Side-chain swaps in a minibinder for a Brassica NADH dehydrogenase subunit

The starting design is a 66-residue minibinder that rests two helices against its target, Brassica NADH dehydrogenase [ubiquinone] 1 beta subcomplex subunit 7. All structures and binding outcomes here are computed rather than measured.

Target sequence: MEVPGSSKKMIATQDEMVAARVPLGYRDQCAHLLIPLNKCRQAEFFLPWKCEDERHVYEKCEYELVMERMLAMQKIREEEAKAKQIKLQGTALL

Starting design: SIEEGIERLESEISYLEALQFKVFQEMMASGGEEAERKQKEIERIFGMIMALKTGVPFLDWLLEQQ

Co-folded model of the target and the binder:
């Protein structure tokens, strides 16, 4: 799923992801790198020492998304805390 | 069963993602050497998540061979 607020853009199209049988939970801004990785793994019979370059590129992309997601979630928690504080201050004035 | 294996992997991924965010929050609340240790823990958790996510497409492929 696309990471909201990420600086990364969706590059893989819906048609490309459907044709490559990308699972719904993996259809994010890094899916364009997952497609060649999965193709390589199938061609190499899922041997764990194969496809290292494809895996590295994909994992680097995913790490960047994860960091952006955690920053976005932290910002949301900070905004919720501010809103709660304002509400409590308003209640105390009554 | 293969379906049970997929469900277990997905459950572990969800758990690790929540743990990773918790460690991230602790890192943002800390500084210096402690923040560096938390950053390394985040990287370790990320590696575990990616290892599990690699397993789901393989197990899905196995199901299709049945």
């Amino acid at each position: 799923m696309e990471v909201p607020g990420s600086s990364k853009k969706m590059i893989a199209t819906q048609d490309e992801m459907v044709a490559a049988r990308v699972p719904l939970g993996y259809r994010d801004q890094c899916a364009h790198l997952l497609i060649p990785l999965n193709k390589c793994r199938q061609a190499e019979f899922f041997l764990p020492w194969k496809c290292e370059d494809e895996r590295h590129v994909y994992e680097k992309c995913e790490y960047e998304l994860v960091m952006e997601r955690m920053l976005a979630m932290q910002k949301i928690r900070e905004e919720e805390a501010k809103a709660k504080q304002i509400k409590l201050q308003g209640t105390a004035l009554l | 069963s293969i379906e049970e294996g997929i469900e277990r992997l997905e459950s572990e991924i969800s758990y690790l993602e929540a743990l990773q965010f918790k460690v991230f929050q602790e890192m943002m609340a800390s500084g210096g050497e402690e923040a560096e240790r938390k950053q390394k823990e985040i990287e370790r958790i990320f590696g575990m998540i990616m290892a599990l996510k690699t397993g789901v497409p393989f197990l899905d492929w196995l199901l299709e061979q049945q």

The binder's first helix sets Gln20, Phe21 and Phe24 against a methionine-rich helical stretch around target Met70. Its second helix runs past target Tyr63, Glu62 and Glu59 toward Arg41 and the loop residues Tyr26, Phe46 and Arg21. Each variant makes one swap in the baseline, meaning the best design so far.

Q: What happens to predicted binding when the binder carries Phe46Ala?

A: It deteriorates sharply. Binder Phe46, on the second helix, lies against target Glu59, Glu62 and Tyr63. With alanine, no reliable binding arrangement emerges, suggesting that the ring is an anchor a methyl group cannot replace.

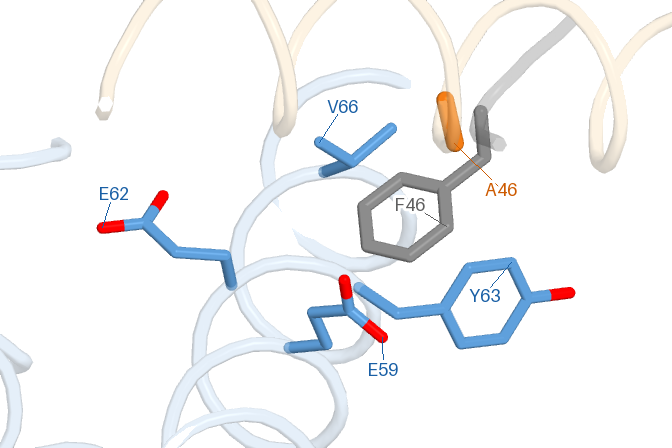
Phe46Ala, with the old side chain gray, the new one orange, and target Glu59, Glu62, Tyr63 and Val66 blue. Throughout, dashed lines are the polar contacts of just the one model drawn; some don't hold up in repeat predictions, and the text doesn't count them.

Q: If Phe46Glu were made, would you call the result a stronger or weaker binder?

A: Far weaker, by prediction. Again the binder cannot be placed with confidence. Glutamate gives up the ring's packing and would bring a negative charge near target Glu59 and Glu62, which may add repulsion.

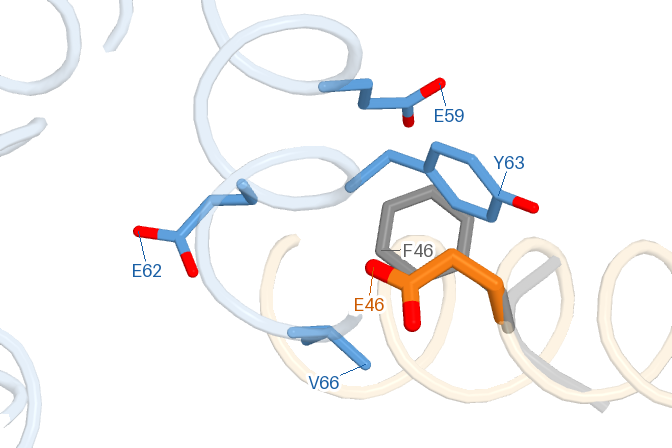
Phe46Glu laid onto the baseline's pose, beside target Glu59, Glu62, Tyr63 and Val66.

Q: Does Glu17Ala leave predicted binding unchanged?

A: Yes, essentially. Neither side chain at this first-helix position keeps a consistent hold on the target, so there seems little to lose. A salt bridge appears between binder Lys53 and target Glu62, without evident benefit.

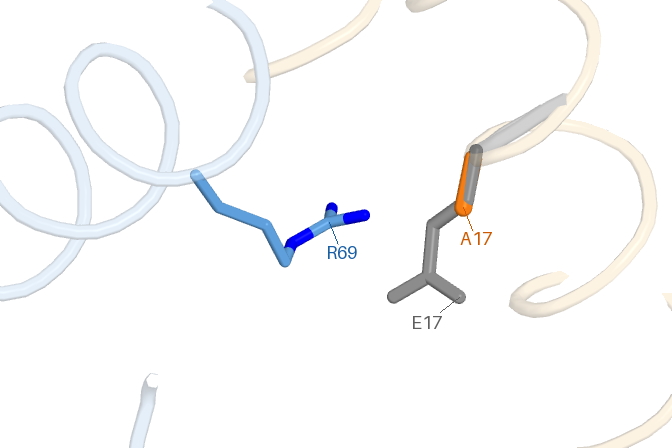
Glu17Ala with target Arg69.

Q: Can you tell me whether Val56Ile improves or worsens binding?

A: It improves predicted binding, and Ile56 joins the baseline. Isoleucine adds a carbon on the second helix, but like valine it only grazes target Tyr26. The contacts do not explain the gain.

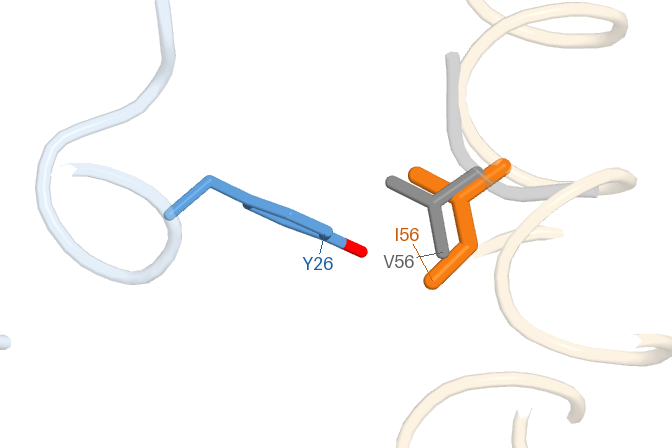
Val56Ile with target Tyr26.

Q: Should I expect Glu64Arg to boost binding?

A: No, expect no change. In this baseline, Glu64 near the binder's end only brushes target Arg21. Arginine rests against that residue but brings like charges together, so packing and repulsion may cancel, or the position may matter little.

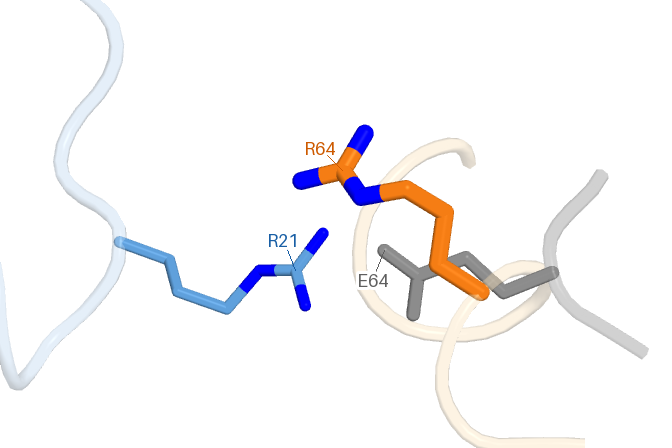
Glu64Arg with target Arg21.

Q: After Phe21Ala, how well does this binder bind?

A: Less well, the prediction says. The first-helix ring spans target Met70, Met73 and Arg77, whereas alanine reaches only Met70. Binder Met28 picks up target Gln74, apparently too little to repay the lost nonpolar coverage.

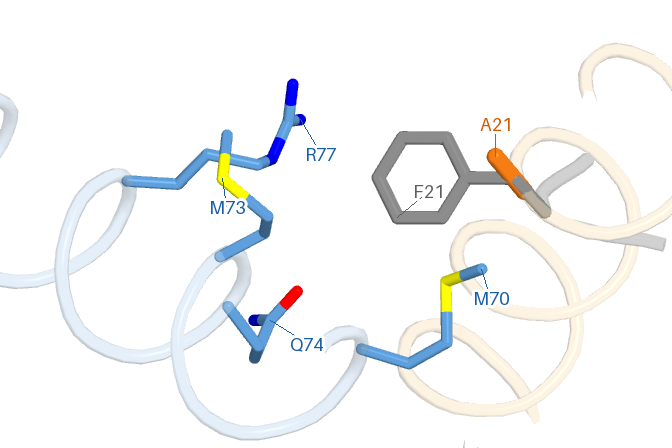
Phe21Ala with target Met70, Met73, Gln74 and Arg77.

Q: What happens to binding when the binder carries Phe46Ile?

A: It is predicted to deteriorate greatly. The ring's fit against target Glu59, Glu62 and Tyr63 gives way to an uncertain placement of the binder. Isoleucine is hydrophobic but branched and shorter, so the site seems to need phenylalanine's flat shape or reach.

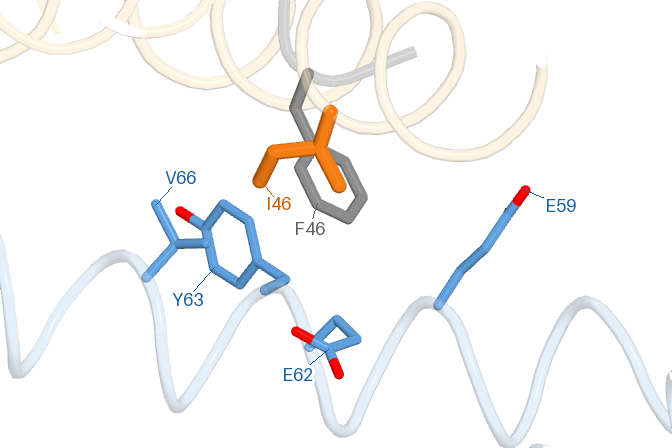
Phe46Ile with target Glu59, Glu62, Tyr63 and Val66.

Q: Would Phe58Ile make a stronger or weaker binder?

A: Weaker, as modelled. Both side chains on the second helix touch the target's own Phe46, in a loop, but a ring probably fits that aromatic partner better. Added contact between binder Phe46 and target Val66 does not compensate.

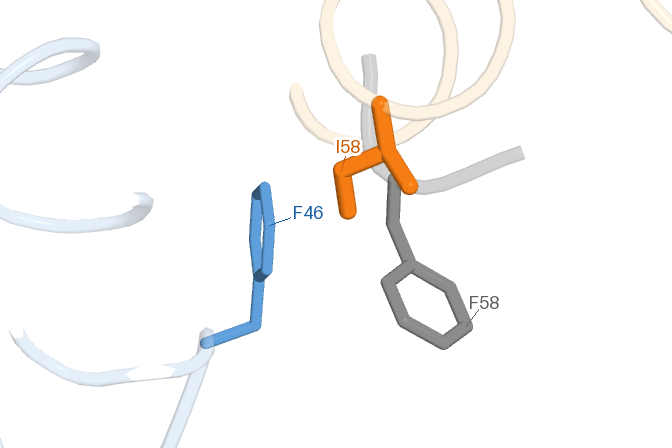
Phe58Ile with target Phe46.

Q: Does Lys53Met leave binding unchanged?

A: Yes, predicted binding holds about level. Methionine keeps lysine's contact with target Tyr26 and adds Tyr58, while binder Glu17 gains a hydrogen bond to Tyr26. Lysine's long carbon chain may already supply the packing that matters, and it stays in the baseline.

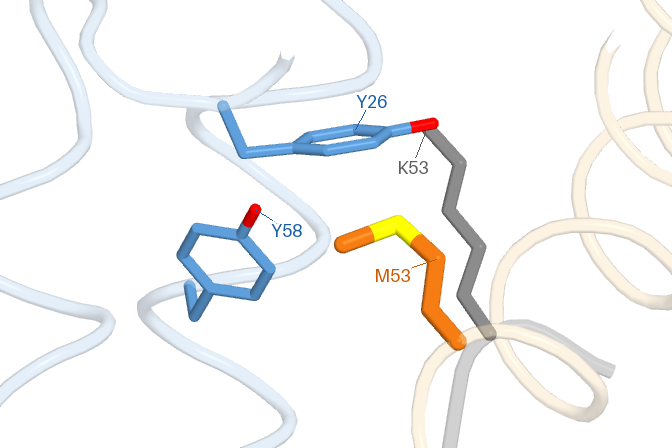
Lys53Met with target Tyr26 and Tyr58.

Q: Does Phe21Lys improve or worsen binding?

A: It worsens predicted binding. Like alanine, lysine keeps target Met70 but loses Met73 and Arg77, although binder Gln25 now meets Arg77. A narrow, charged chain seems a poor substitute for a broad ring between methionines and an arginine.

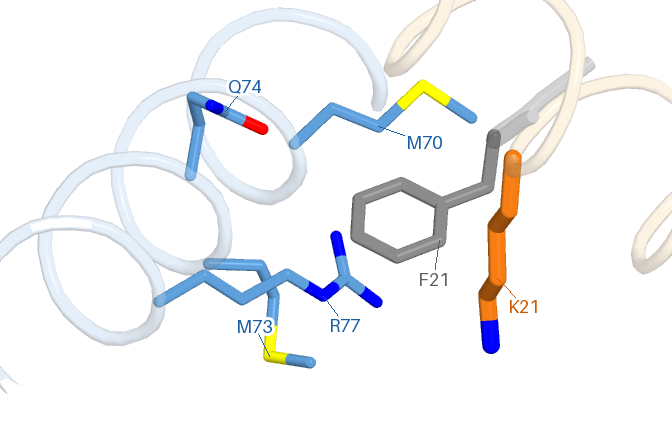
Phe21Lys with target Met70, Met73, Gln74 and Arg77.

Q: Should I expect Gln25Asp to boost binding?

A: No, expect a decline. Gln25, on the first helix, only skims target Gln74 and Arg77. Aspartate forms a salt bridge with Arg77, but binder Gln39 loses its hydrogen bond to target Tyr63. That loss, or aspartate's low helix propensity, may outweigh the charge pair.

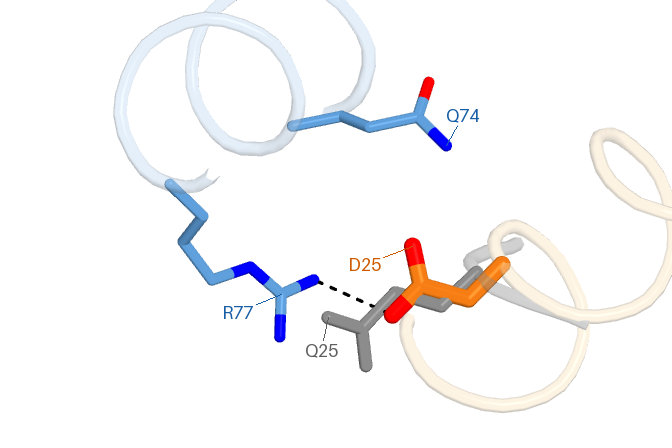
Gln25Asp with target Gln74 and Arg77.

Q: After Asp60Met, how well does this binder bind?

A: Better than before, by prediction, so Met60 is carried forward. Aspartate has no lasting target contact, while methionine reaches from the second helix to Pro23 in a target loop. A longer chain plausibly suits proline's nonpolar ring. Target Tyr26 also gains packing from binder Ile56 and a backbone hydrogen bond with binder Lys53.

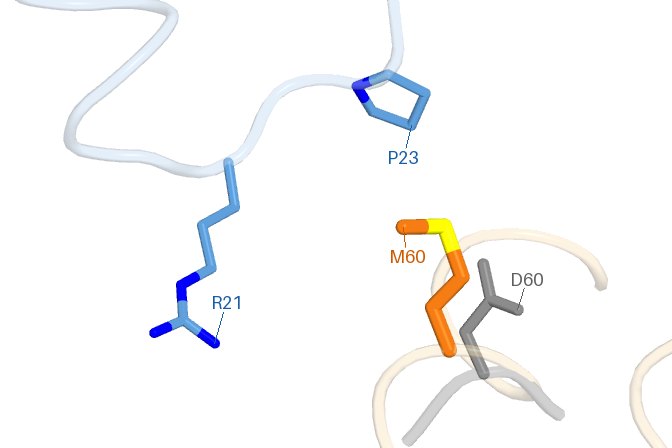
Asp60Met with target Arg21 and Pro23.

Q: What happens to binding when the binder carries Phe24Gly?

A: Computed binding deteriorates. Phe24 covers target Met67, Met70, Leu71 and Gln74, while glycine scarcely reaches Met70. Binder Phe21 also loses target Arg77. Uncovering this largely hydrophobic patch is the likely cost, and glycine may loosen the first helix too.

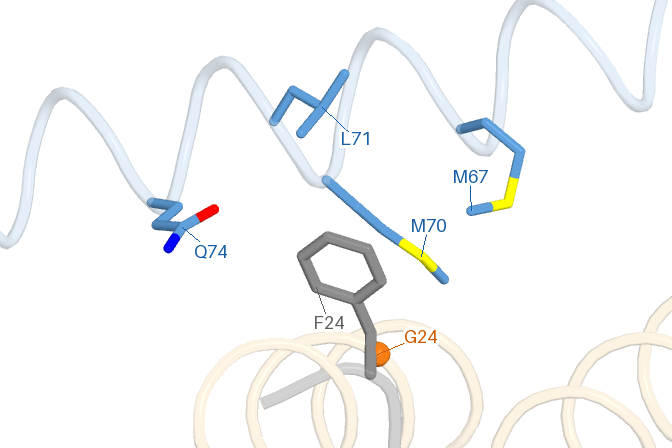
Phe24Gly with target Met67, Met70, Leu71 and Gln74.

Q: If Phe21Trp were made, would the binder be stronger or weaker?

A: Neither; the prediction is comparable to before. Tryptophan retains target Met70, Met73 and Gln74 while letting go of Arg77. Set beside alanine and lysine, this suggests that aromatic coverage of the methionines is what counts. The baseline keeps Phe21.

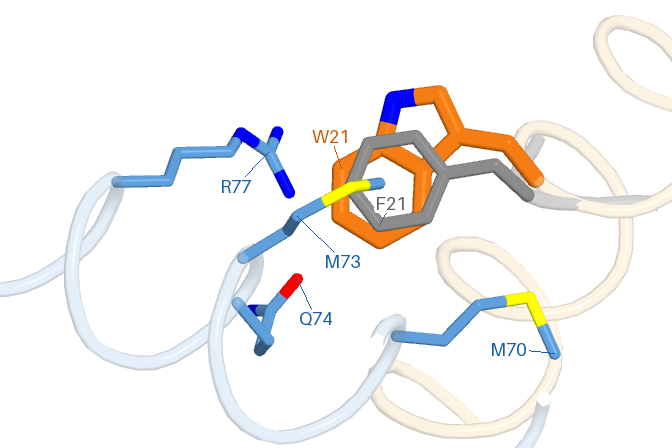
Phe21Trp with target Met70, Met73, Gln74 and Arg77.

Q: Does Phe46Tyr in the binder leave binding unchanged?

A: No, predicted binding falls steeply. Tyrosine still lies against target Glu62 and Tyr63 and hydrogen-bonds to the backbone of Glu59 and Tyr63, but loses packing with Glu59 and Val66. Binder Glu43 and Met50 lose contacts as well. The added hydroxyl may force the ring out of a snug fit.

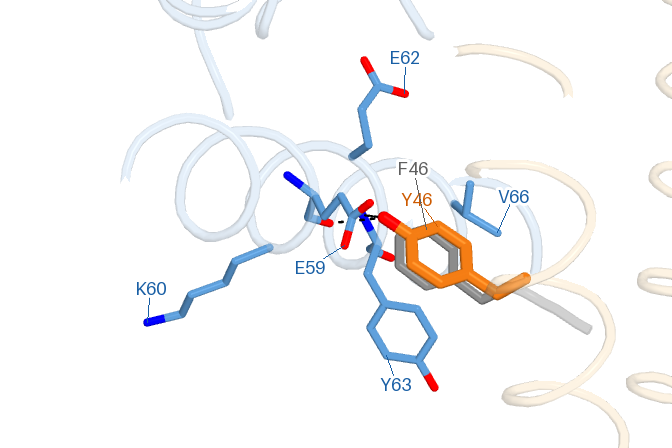
Phe46Tyr with target Glu59, Lys60, Glu62, Tyr63 and Val66.

Q: Can you tell me whether Pro57Met improves or worsens binding?

A: It improves modelled binding, and Met57 enters the baseline. Proline touches target Phe46; methionine instead reaches target Tyr26 and Leu34, while binder Thr54 takes up Phe46. Tyr26 loses its packing with binder Ile56 and its hydrogen bond with Lys53. The gain may reflect better hydrophobic filling, removal of proline from a helix, or both.

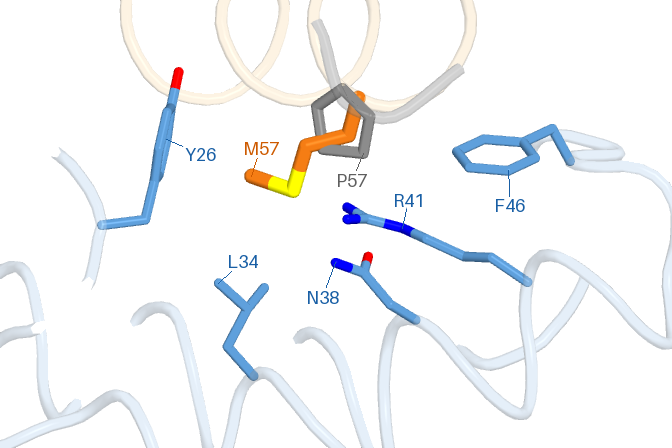
Pro57Met with target Tyr26, Leu34, Asn38, Arg41 and Phe46.

Q: Should I expect Glu64Pro to boost binding?

A: No, expect no change. Glu64 forms a salt bridge with target Arg21 in this baseline, and proline makes no stable contact. Binder Gln65 hydrogen-bonds to Arg21 instead and Trp61 meets target Phe45, perhaps compensating. So near the chain's end, proline has little helix to disrupt.

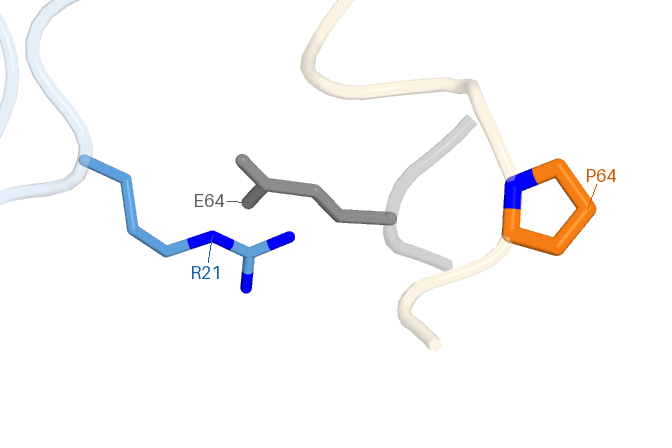
Glu64Pro with target Arg21.

Q: After Met60Lys, how well does this binder bind?

A: About as well as before, by prediction. Lysine also leans on target Pro23, as binder Met57 now does. The advantage over aspartate may therefore come from a long carbon chain or from shedding the negative charge. Met60 stays.

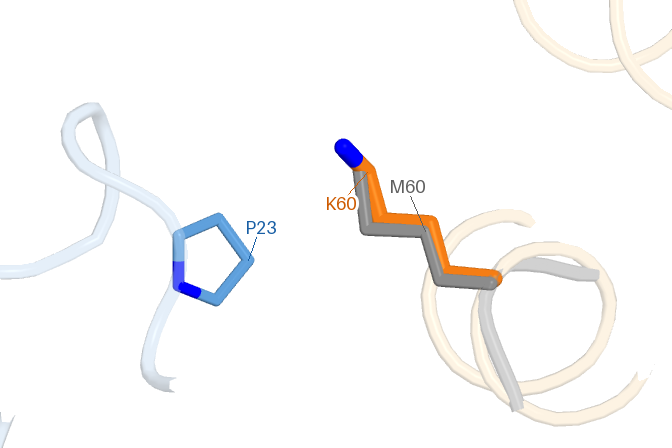
Met60Lys with target Pro23.

Q: What happens to binding when the binder carries Met57Leu?

A: It is expected to stay level. Leucine keeps target Tyr26 and trades Leu34 for Pro23 and Phe46. Either helix-friendly hydrophobic residue appears to serve, and the baseline keeps Met57.

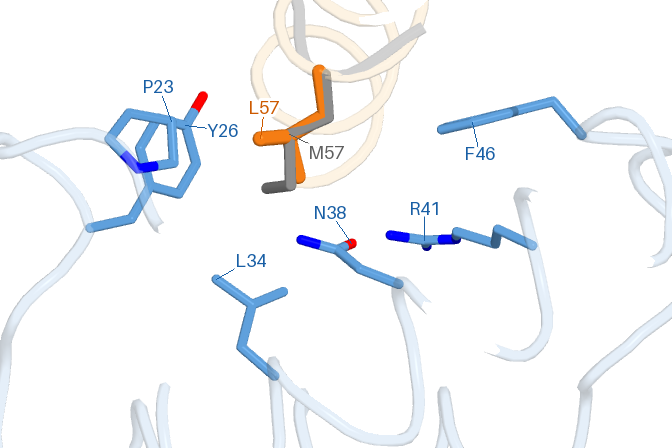
Met57Leu with target Pro23, Tyr26, Leu34, Asn38, Arg41 and Phe46.

The best design overall carries Val56Ile/Pro57Met/Asp60Met. It is predicted to bind far better than the start, with a confidently modelled interface.

Final design: SIEEGIERLESEISYLEALQFKVFQEMMASGGEEAERKQKEIERIFGMIMALKTGIMFLMWLLEQQ

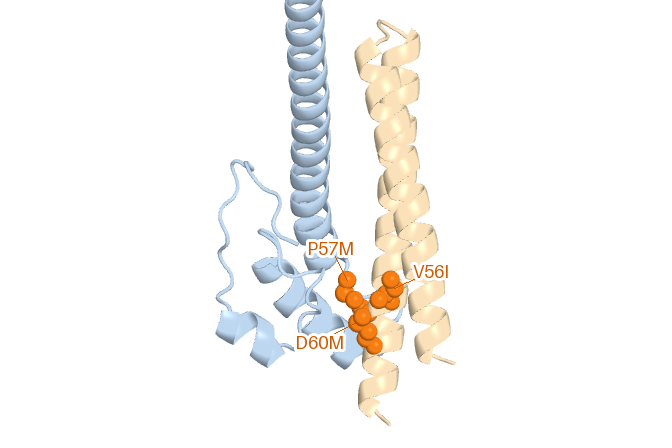
The final complex, with the target pale blue, the binder pale orange and side chains that differ from the start as orange spheres.

Above all, the predictions favor phenylalanine at binder position 46, against target Glu59, Glu62, Tyr63 and Val66. Alanine, glutamate, isoleucine and even tyrosine all fare far worse there. They also favor aromatic rings elsewhere on the binder: phenylalanine or tryptophan at 21 and phenylalanine at 24 over the methionine-rich stretch, and Phe58 against target Phe46.

Near the target's Pro23 and Tyr26, the predictions prefer a binder with methionine or leucine at 57, a long chain such as methionine or lysine at 60, and isoleucine over valine at 56. Binder positions 17, 53 and 64 tolerate the swaps tried. The computed outcomes argue against stripping away the interface rings, and against assuming that a new polar bond is a gain: aspartate at 25 and tyrosine at 46 both form such bonds, yet lower predicted binding.